# Reading the interface between a minibinder and a 2'-5' RNA ligase

The surface this binder covers is a stretch of β-strands bordered by loops, part of a helix and the target's N-terminus. It mixes aromatic rings and prolines with polar side chains and exposed backbone. The target is a 2'-5' RNA ligase from Micromonosporaceae, and the binder is a 64-residue miniprotein.

Target sequence: MIPDSGLVVPFPDVEYAVGAHRHRHDPRAAIGVPAHVTIHFPWIPAATVDDAALTKVRDLAASVEPFEVTFNELHWFGETVLYLAPEPEHQLRDLSDRSAALWPEAPRYGGAFDDVVPHLTIGQADQAELRPVEAALARELPLKAKADEVYWFALNKEGRWERRAAFPLGG

Starting binder: SEERMESIKGLIYLYFKAKGYKKVEVEADEKEGVVRVYASEDDDEPELVKEYKYDQLPELMQGY

In silico complex, binder last:
């Protein structure tokens, strides 16, 4: 079974700094995923998404006012995933935790983590490839952005991720 | 569990498809505790391109 659906908060404000790095070092960026923090992945299968599910996403997004985020720290998951940590993280955690409660049949990351950490992936590759990226991007910090939408992304038949819907925060 | 492993294999599959491989096969070896990735850039038979120990699998998923 291929995970083909996700909910994210995009951060176009930071693309000027992270976009080229992500395109080169995060294979998902090359096939359509913009700079983002994941809310729920995998979400429910794209083919099962109906109006009731979309209404729940809309209401979830509407319940959180738009907020400002600063990305001022680079971190690693293990040795292969370089990411930016959002500050504050609590609204993103709230969206993610509440989304997981709405769809318990779709555990985030297959239920592999007790603590799901909000993050903006810069790259997933060998550490030697990513260390120069880390150094270069550190000189651009802090990056300021606004969270104002939740996107539903799904994999299409050409193997690219595409935005199927957008849901404003604060309604 | 088998359901969790199938989800993990799916995420690994997507990662290698995103890297541009035309054929991707992901197989778990429970006895050795590894996941093997076989891939090819064309219609040729997939060859082994990567192994992951089970303890590496959680971090790989967080690239999403």
């Amino acid at each position: 079974m291929i995970p083909d659906s996700g909910l994210v908060v995009p951060f176009p404000d930071v693309e000027y700094a992270v976009g080229a790095h992500r395109h080169r070092h995060d294979p998902r960026a090359a096939i359509g995923v913009p700079a983002h923090v994941t809310i729920h992945f995998p979400w429910i299968p794209a083919a099962t998404v109906d109006d009731a599910a979309l209404t729940k996403v809309r209401d979830l997004a509407a319940s959180v006012e738009p907020f400002e985020v600063t990305f001022n720290e680079l971190h690693w998951f293990g040795e292969t995933v370089l990411y930016l940590a959002p500050e504050p993280e609590h609204q993103l955690r709230d969206l993610s935790d509440r989304s997981a409660a709405l769809w318990p049949e779709a555990p985030r990351y297959g239920g592999a983590f007790d603590d799901v950490v909000p993050h903006l992936t810069i790259g997933q590759a060998d550490q030697a490839e990513l260390r120069p990226v880390e150094a270069a991007l550190a000189r651009e910090l802090p990056l300021k952005a606004k969270a104002d939408e939740v996107y539903w992304f799904a994999l299409n038949k050409e193997g690219r991720w595409e935005r199927r819907a957008a849901f404003p925060l604060g309604g | 569990s088998e359901e969790r492993m199938e989800s993990i294999k799916g995420l690994i599959y997507l990662y290698f498809k995103a890297k541009g491989y035309k054929k991707v096969e992901v197989e778990a070896d429970e006895k050795e505790g590894v996941v093997r990735v076989y891939a090819s850039e064309d219609d040729d038979e997939p060859e082994l391109v990567k192994e992951y120990k089970y303890d590496q699998l959680p971090e790989l998923m967080q690239g999403y």

The binder's first helix lies against target Ile2, Pro3, Pro27, Ile31 and Phe41. Its second helix and C-terminal residue meet target Phe77, Tyr109 and Phe113, and offer backbone hydrogen bonds to target Arg28, His119, Thr121 and Gln124.

All structures and effects here come from comparing computer-predicted interfaces, and none is measured. Each mutant is built from the best design so far, the incumbent, and replaces it only by ranking higher.

## The second helix beside target Gln124

Think of L60S as a neutral mutation for predicted binding. Binder Leu60 hydrogen-bonds to target Gln124 through its backbone, and serine does the same. A main-chain contact can survive a change of side chain, which probably explains the tolerance. The starting design remains the incumbent.

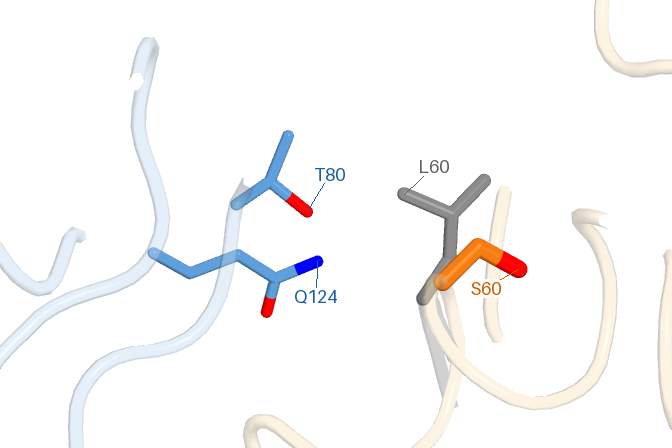
L60S is shown near target Thr80 and Gln124, with the old side chain in gray, the new one in orange and target residues in blue. These views use one predicted model apiece and draw its polar contacts as dashes; a bond that most other predictions lack is treated as absent in the text.

## The first helix at the target's N-terminus

Versus the incumbent, the L14N mutant is predicted to be the weaker binder. Binder Leu14 rests against target Ile2 and Pro3, both nonpolar. Asparagine trades that packing for a hydrogen bond to the Pro3 backbone, while the backbone of binder Tyr64 gains bonds to target Tyr109 and His119. The new polar contacts apparently do not repay the lost hydrophobic ones.

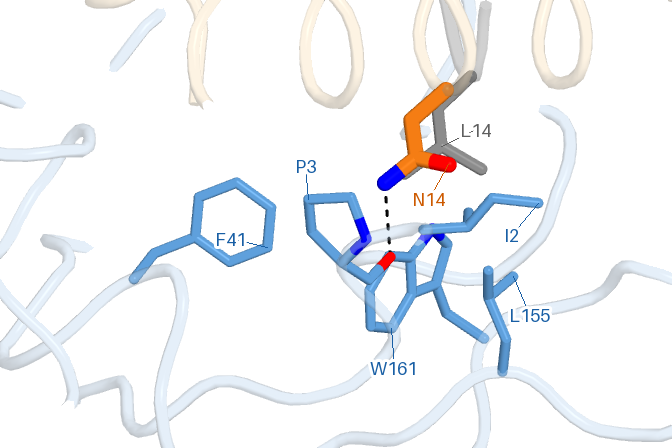
L14N is shown with target Ile2, Pro3, Phe41, Leu155 and Trp161.

With L14F, the modelled complex seems more loosely bound. Phenylalanine is hydrophobic too, but its ring leaves target Ile2 and Pro3 for Leu155. Elsewhere, binder Arg4 loses its hydrogen bond to target Gly111, and binder Tyr13 and Met61 lose touch with target Ile2 and Ala112, respectively. The larger ring may disturb how the binder sits, and Leu14 stays.

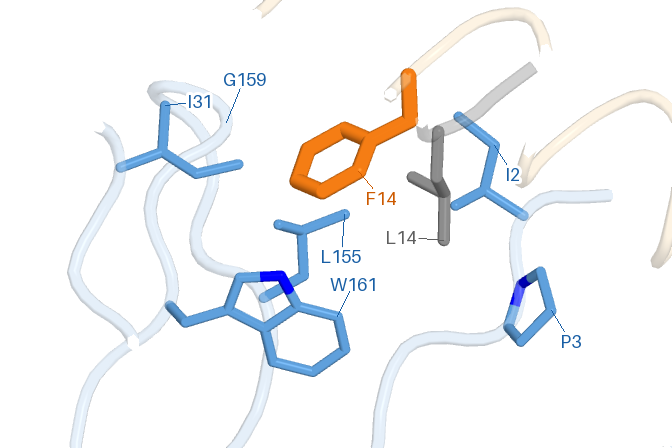
L14F is shown among target Ile2, Pro3, Ile31, Leu155 and Trp161.

## Both helices along the target's loops

Engineered into the incumbent, S7T+Q62R tightens predicted binding to the target. In the binder's first helix, Ser7 only grazes target Pro3, whereas threonine, with its extra methyl group, settles against target Pro42 and Gly110. In the second helix, Arg62 does what Gln62 does, lying against target Phe77 and Phe113 with a backbone hydrogen bond to His119. The new packing is at position 7, but arginine also suits aromatic neighbours, and neither mutation is tested alone. Both are carried forward in the new incumbent.

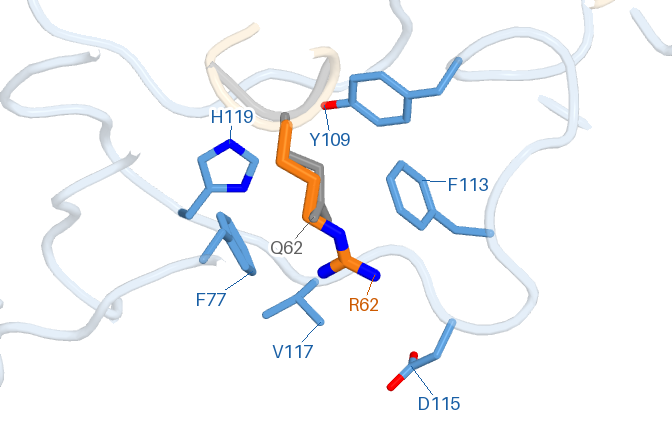
Q62R is shown with target Phe77, Tyr109, Phe113, Asp115, Val117 and His119.

## The first helix from target Ile2 to Ile31

Computationally, the binder carrying L14I binds unfavorably compared with the incumbent. Isoleucine keeps leucine's contacts with target Ile2 and Pro3 and adds Leu155, so the contacts do not explain the loss. One possibility is that its β-branched shape fits this helical position less comfortably.

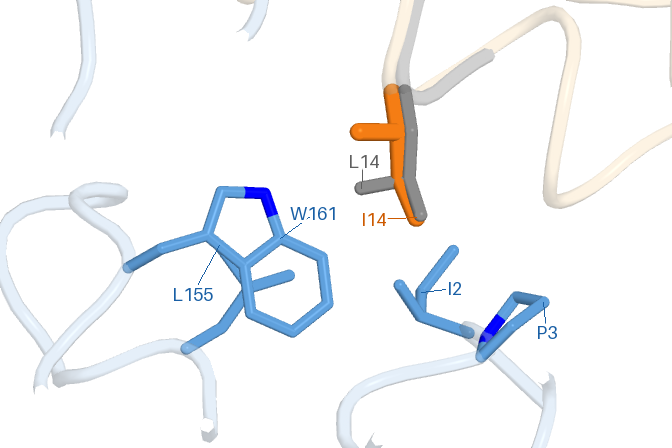
L14I is shown beside target Ile2, Pro3, Leu155 and Trp161.

Think of A18M as making no real difference to computed binding. Binder Ala18 touches target Pro27 and Ile31, while the longer methionine touches Arg28 and Ile31. Binder Leu11 gains target Pro42 and Tyr109, and binder Leu14 exchanges target Ile2 for Trp161. Meanwhile, binder Tyr15 loses its hydrogen bond to target Gln124, and binder Met61 parts from target Tyr109. Gains and losses seem to cancel, and Ala18 is retained.

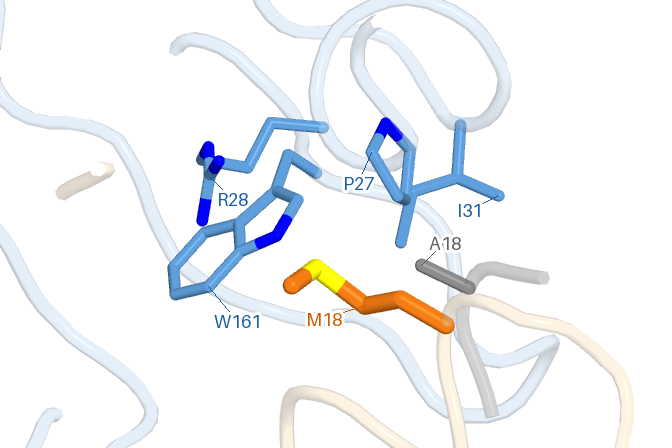
A18M is shown with target Pro27, Arg28, Ile31 and Trp161.

## Around target Gln124 and Arg28

Versus the incumbent, the L60K mutant is expected to be an equally good binder. Lysine preserves the backbone bond to target Gln124 and adds a hydrogen bond to target Thr80. Such a bond may be worth little when a flexible side chain must give up water and motion to form it. Leucine, serine and lysine all serve here, and the incumbent keeps Leu60.

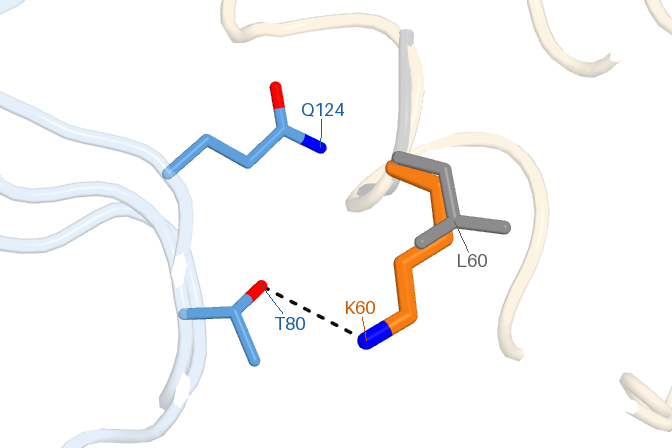
L60K is shown near target Thr80 and Gln124.

With Y15L, the predicted complex seems just as tightly bound. Binder Tyr15 leans on target Pro27 and Gln124 and hydrogen-bonds to the Gln124 backbone. Leucine keeps the packing without the bond, and binder Met61 loses contact with target Tyr109. The tyrosine's hydrogen bond therefore looks dispensable, but with nothing gained, Tyr15 stays.

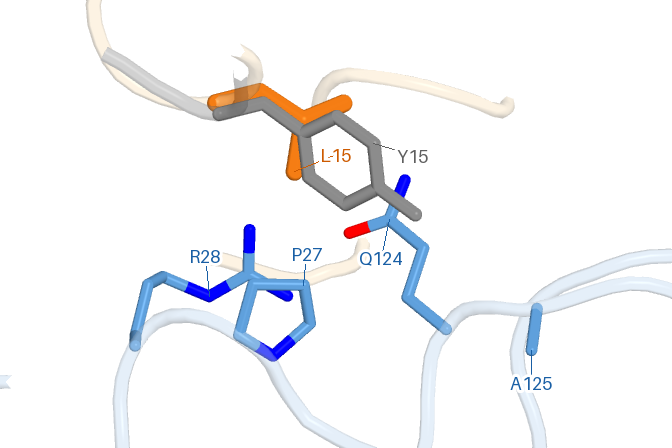
Y15L is shown with target Pro27, Arg28, Gln124 and Ala125.

Introduced into the incumbent, the Y64E mutation loosens modelled binding. Tyr64, the binder's C-terminal residue, lies against target Arg28 and Phe41 and bonds through its backbone to Thr38. Glutamate keeps all of these and adds a salt bridge to Arg28, which on paper looks like a gain. A plausible reading is that a broad ring covers the target's phenylalanine and arginine better than a carboxylate, which is also costly to withdraw from water.

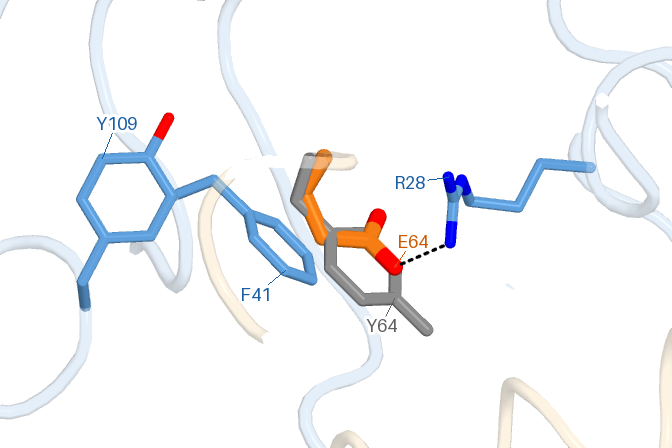
Y64E is shown with target Arg28, Phe41 and Tyr109.

Computationally, the binder carrying Y15Q+G63E binds far less favorably than the incumbent. Binder Gln15 hydrogen-bonds to target Gln124 but gives up tyrosine's packing against that residue and Pro27. Binder Gly63 makes backbone bonds to target Arg28 and Thr121. Glutamate keeps only the Thr121 bond, presses against target Gln124 and brings its negative charge close to target Asp26. Binder Leu60 also loses its backbone bond to Gln124.

Crowding and charge repulsion where glycine had no side chain are a reasonable explanation. However, the earlier Y15L mutant preserves packing that Y15Q removes, so it cannot clear position 15 of a share in the loss.

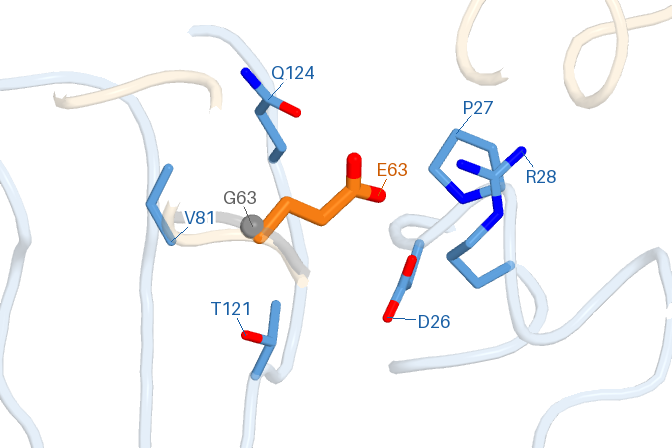
G63E is shown among target Asp26, Pro27, Arg28, Val81, Thr121 and Gln124.

## The target loop from Tyr109 to His119

Think of R62K as an even trade in predicted binding. Like arginine, lysine lies against target Phe77 and Phe113 and keeps the backbone bond to His119. It adds packing with target Tyr109 and His119 and a backbone bond to Thr121, with no evident benefit. Either long, positively charged side chain seems to suit these aromatic surroundings, and Arg62 remains.

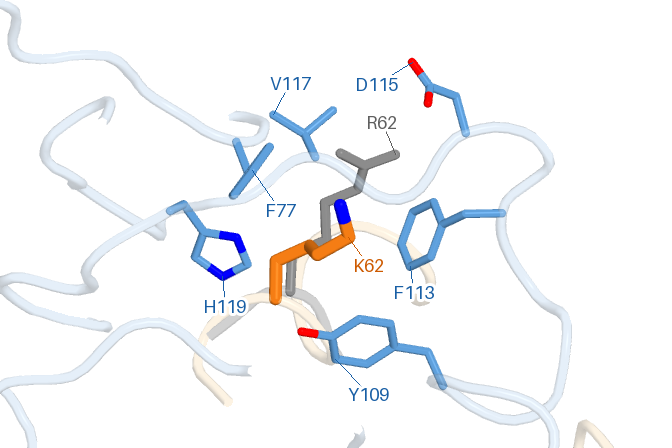
R62K is shown with target Phe77, Tyr109, Phe113, Asp115, Val117 and His119.

Versus the incumbent, the R4P mutant is predicted to bind about equally well. Binder Arg4 hydrogen-bonds to the backbone of target Gly111 and touches Ala112, whereas proline merely brushes Gly110. Those arginine contacts apparently contribute little, and proline is often tolerated near the beginning of a helix. The incumbent is unchanged.

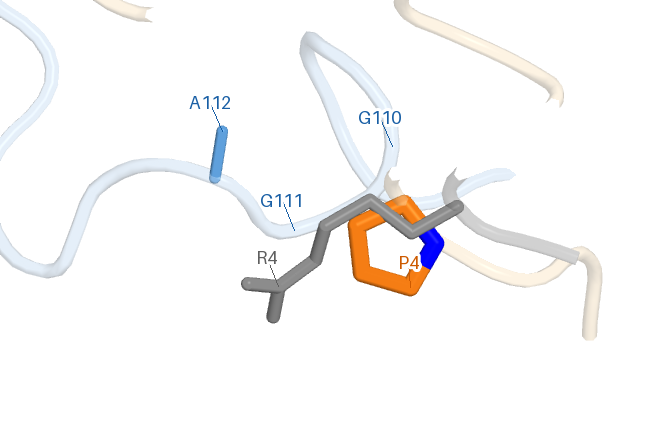
R4P is shown beside target Gly110, Gly111 and Ala112.

## Around target Pro3, Phe41 and Phe77

With L11W, the computed complex seems more loosely bound. Binder Leu11 touches both target Pro3 and Phe41, but tryptophan retains only Phe41. Its double ring may be too bulky to settle into the space, so it loses a partner without finding another.

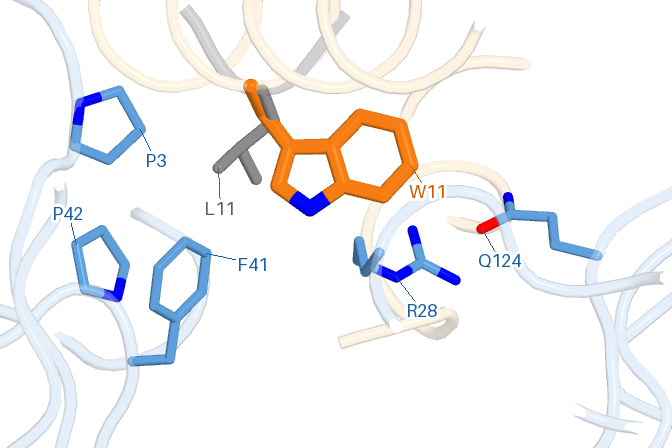
L11W is shown with target Pro3, Arg28, Phe41, Pro42 and Gln124.

Engineered into the present incumbent, which carries Thr7 and Arg62, L14F again loosens predicted binding. This time the ring keeps target Ile2 while reaching Leu155, and binder Arg4 gains contact with target Gly110. Leucine's packing against target Pro3 is still lost. The same outcome in two backgrounds strengthens the inference that shape matters at position 14, beyond hydrophobicity alone.

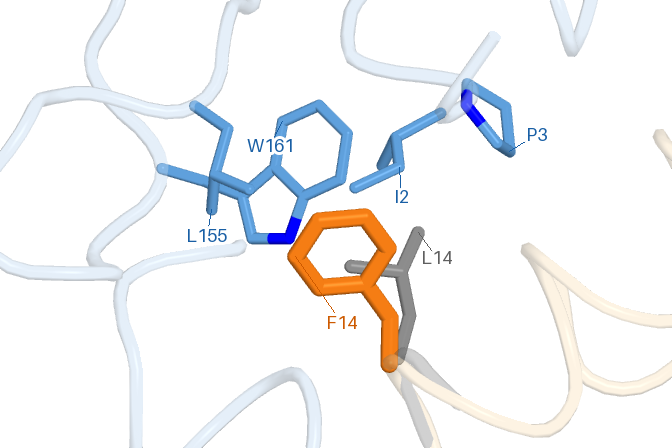
L14F is shown with target Ile2, Pro3, Leu155 and Trp161.

Computationally, the binder carrying E59W+Y64F compares unfavorably with the incumbent. Binder Trp59 stays against target Phe77 and Gly78 but lacks glutamate's hydrogen bonds to Thr80 and the Glu79 backbone. Binder Phe64 keeps the ring contacts with target Arg28 and Phe41, while its backbone bonding moves from Thr38 to Tyr109 and His119. The cost could lie in the lost bonds or added bulk at position 59, or in the missing hydroxyl at 64. The pair does not separate these, and neither mutation is kept.

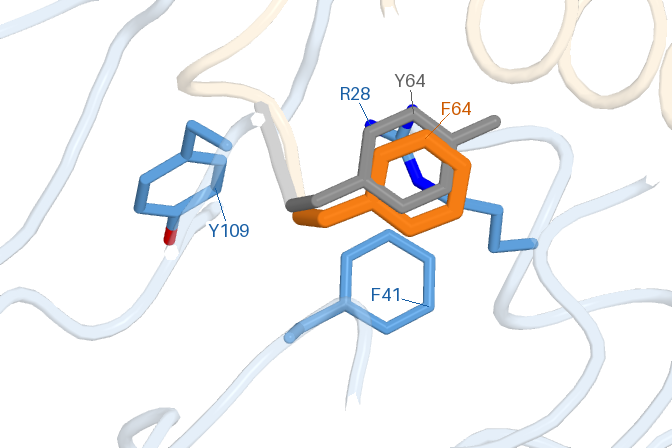
Y64F is shown with target Arg28, Phe41 and Tyr109.

Think of L11F as an upgrade to predicted binding. Phenylalanine holds leucine's contacts with target Pro3 and Phe41 and extends to Pro42 and Tyr109. Binder Thr7 gives up target Pro42, and the backbone of binder Tyr64 gains a bond to target His119. A single ring seems to fill this aromatic, proline-lined patch better than either the smaller leucine or the larger tryptophan. This mutant becomes the incumbent.

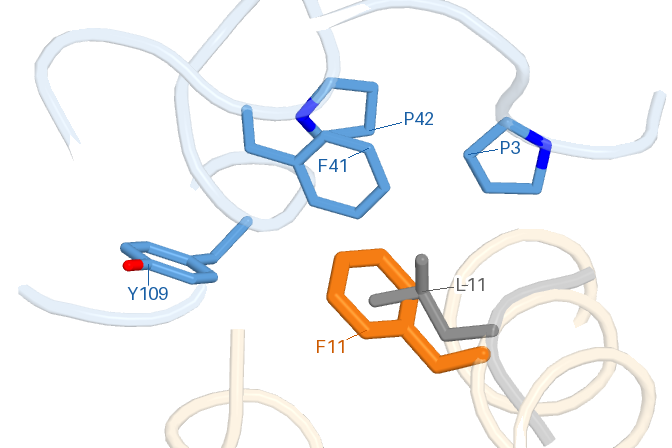
L11F is shown among target Pro3, Phe41, Pro42 and Tyr109.

Versus that incumbent, the G10A mutant is expected to be the stronger binder. Binder Gly10 scarcely reaches target Ile2 and Pro3. Alanine sets a methyl group against Pro3, while the neighbouring binder Phe11 lets go of that proline. The benefit may come from a snugger fit, from alanine's greater preference for helices, or from both. Ala10 is carried forward.

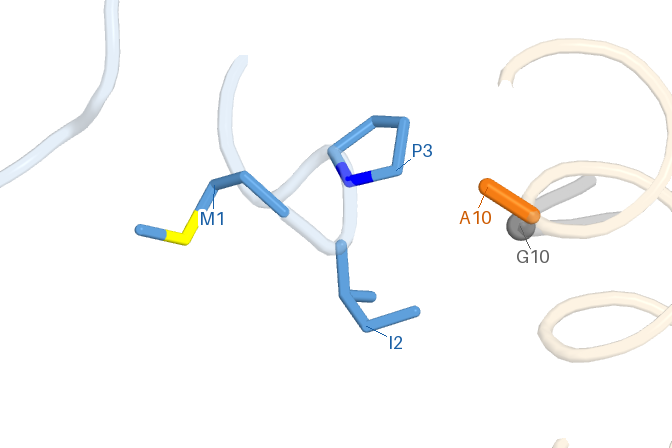
G10A is shown beside target Met1, Ile2 and Pro3.

## The whole interface

The best design carries S7T+G10A+L11F+Q62R. It ranks far above the starting design, and its interface is predicted with confidence.

Final binder: SEERMETIKAFIYLYFKAKGYKKVEVEADEKEGVVRVYASEDDDEPELVKEYKYDQLPELMRGY

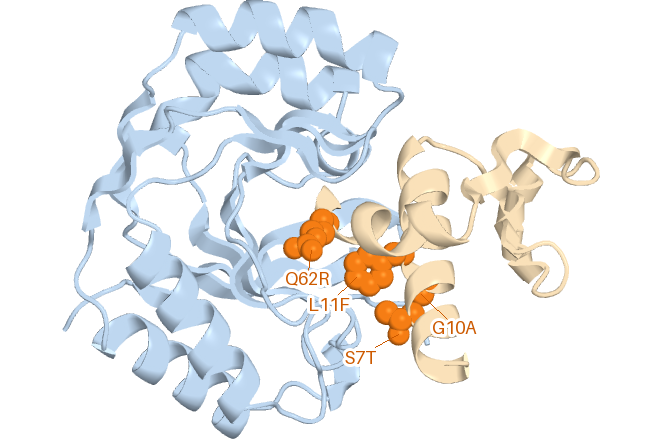
The final complex is shown with the target in pale blue, the binder in pale orange and the side chains that differ from the start as orange spheres.

Along the binder's first helix, the predictions favor closely sized nonpolar side chains: alanine at 10 against target Pro3, phenylalanine at 11 against target Phe41, Pro42 and Tyr109, and leucine at 14 against target Ile2 and Pro3. They disfavor tryptophan at 11 and asparagine, isoleucine or phenylalanine at 14. Threonine at 7 is favored together with arginine at 62, where lysine does equally well against target Phe77 and Phe113.

At the binder's C-terminus, the predictions favor keeping the backbone hydrogen bonds of positions 60 and 62 to 64, with tyrosine rather than glutamate at 64 against target Arg28 and Phe41. Keeping binder Gly63 and Glu59, and avoiding negative charge near target Asp26, is prudent, though that evidence comes only from double mutants. Binder positions 4, 18 and 60 tolerate the substitutions tried, and 15 accepts leucine. Overall, the predictions reward well-fitted nonpolar packing more than an extra hydrogen bond or salt bridge.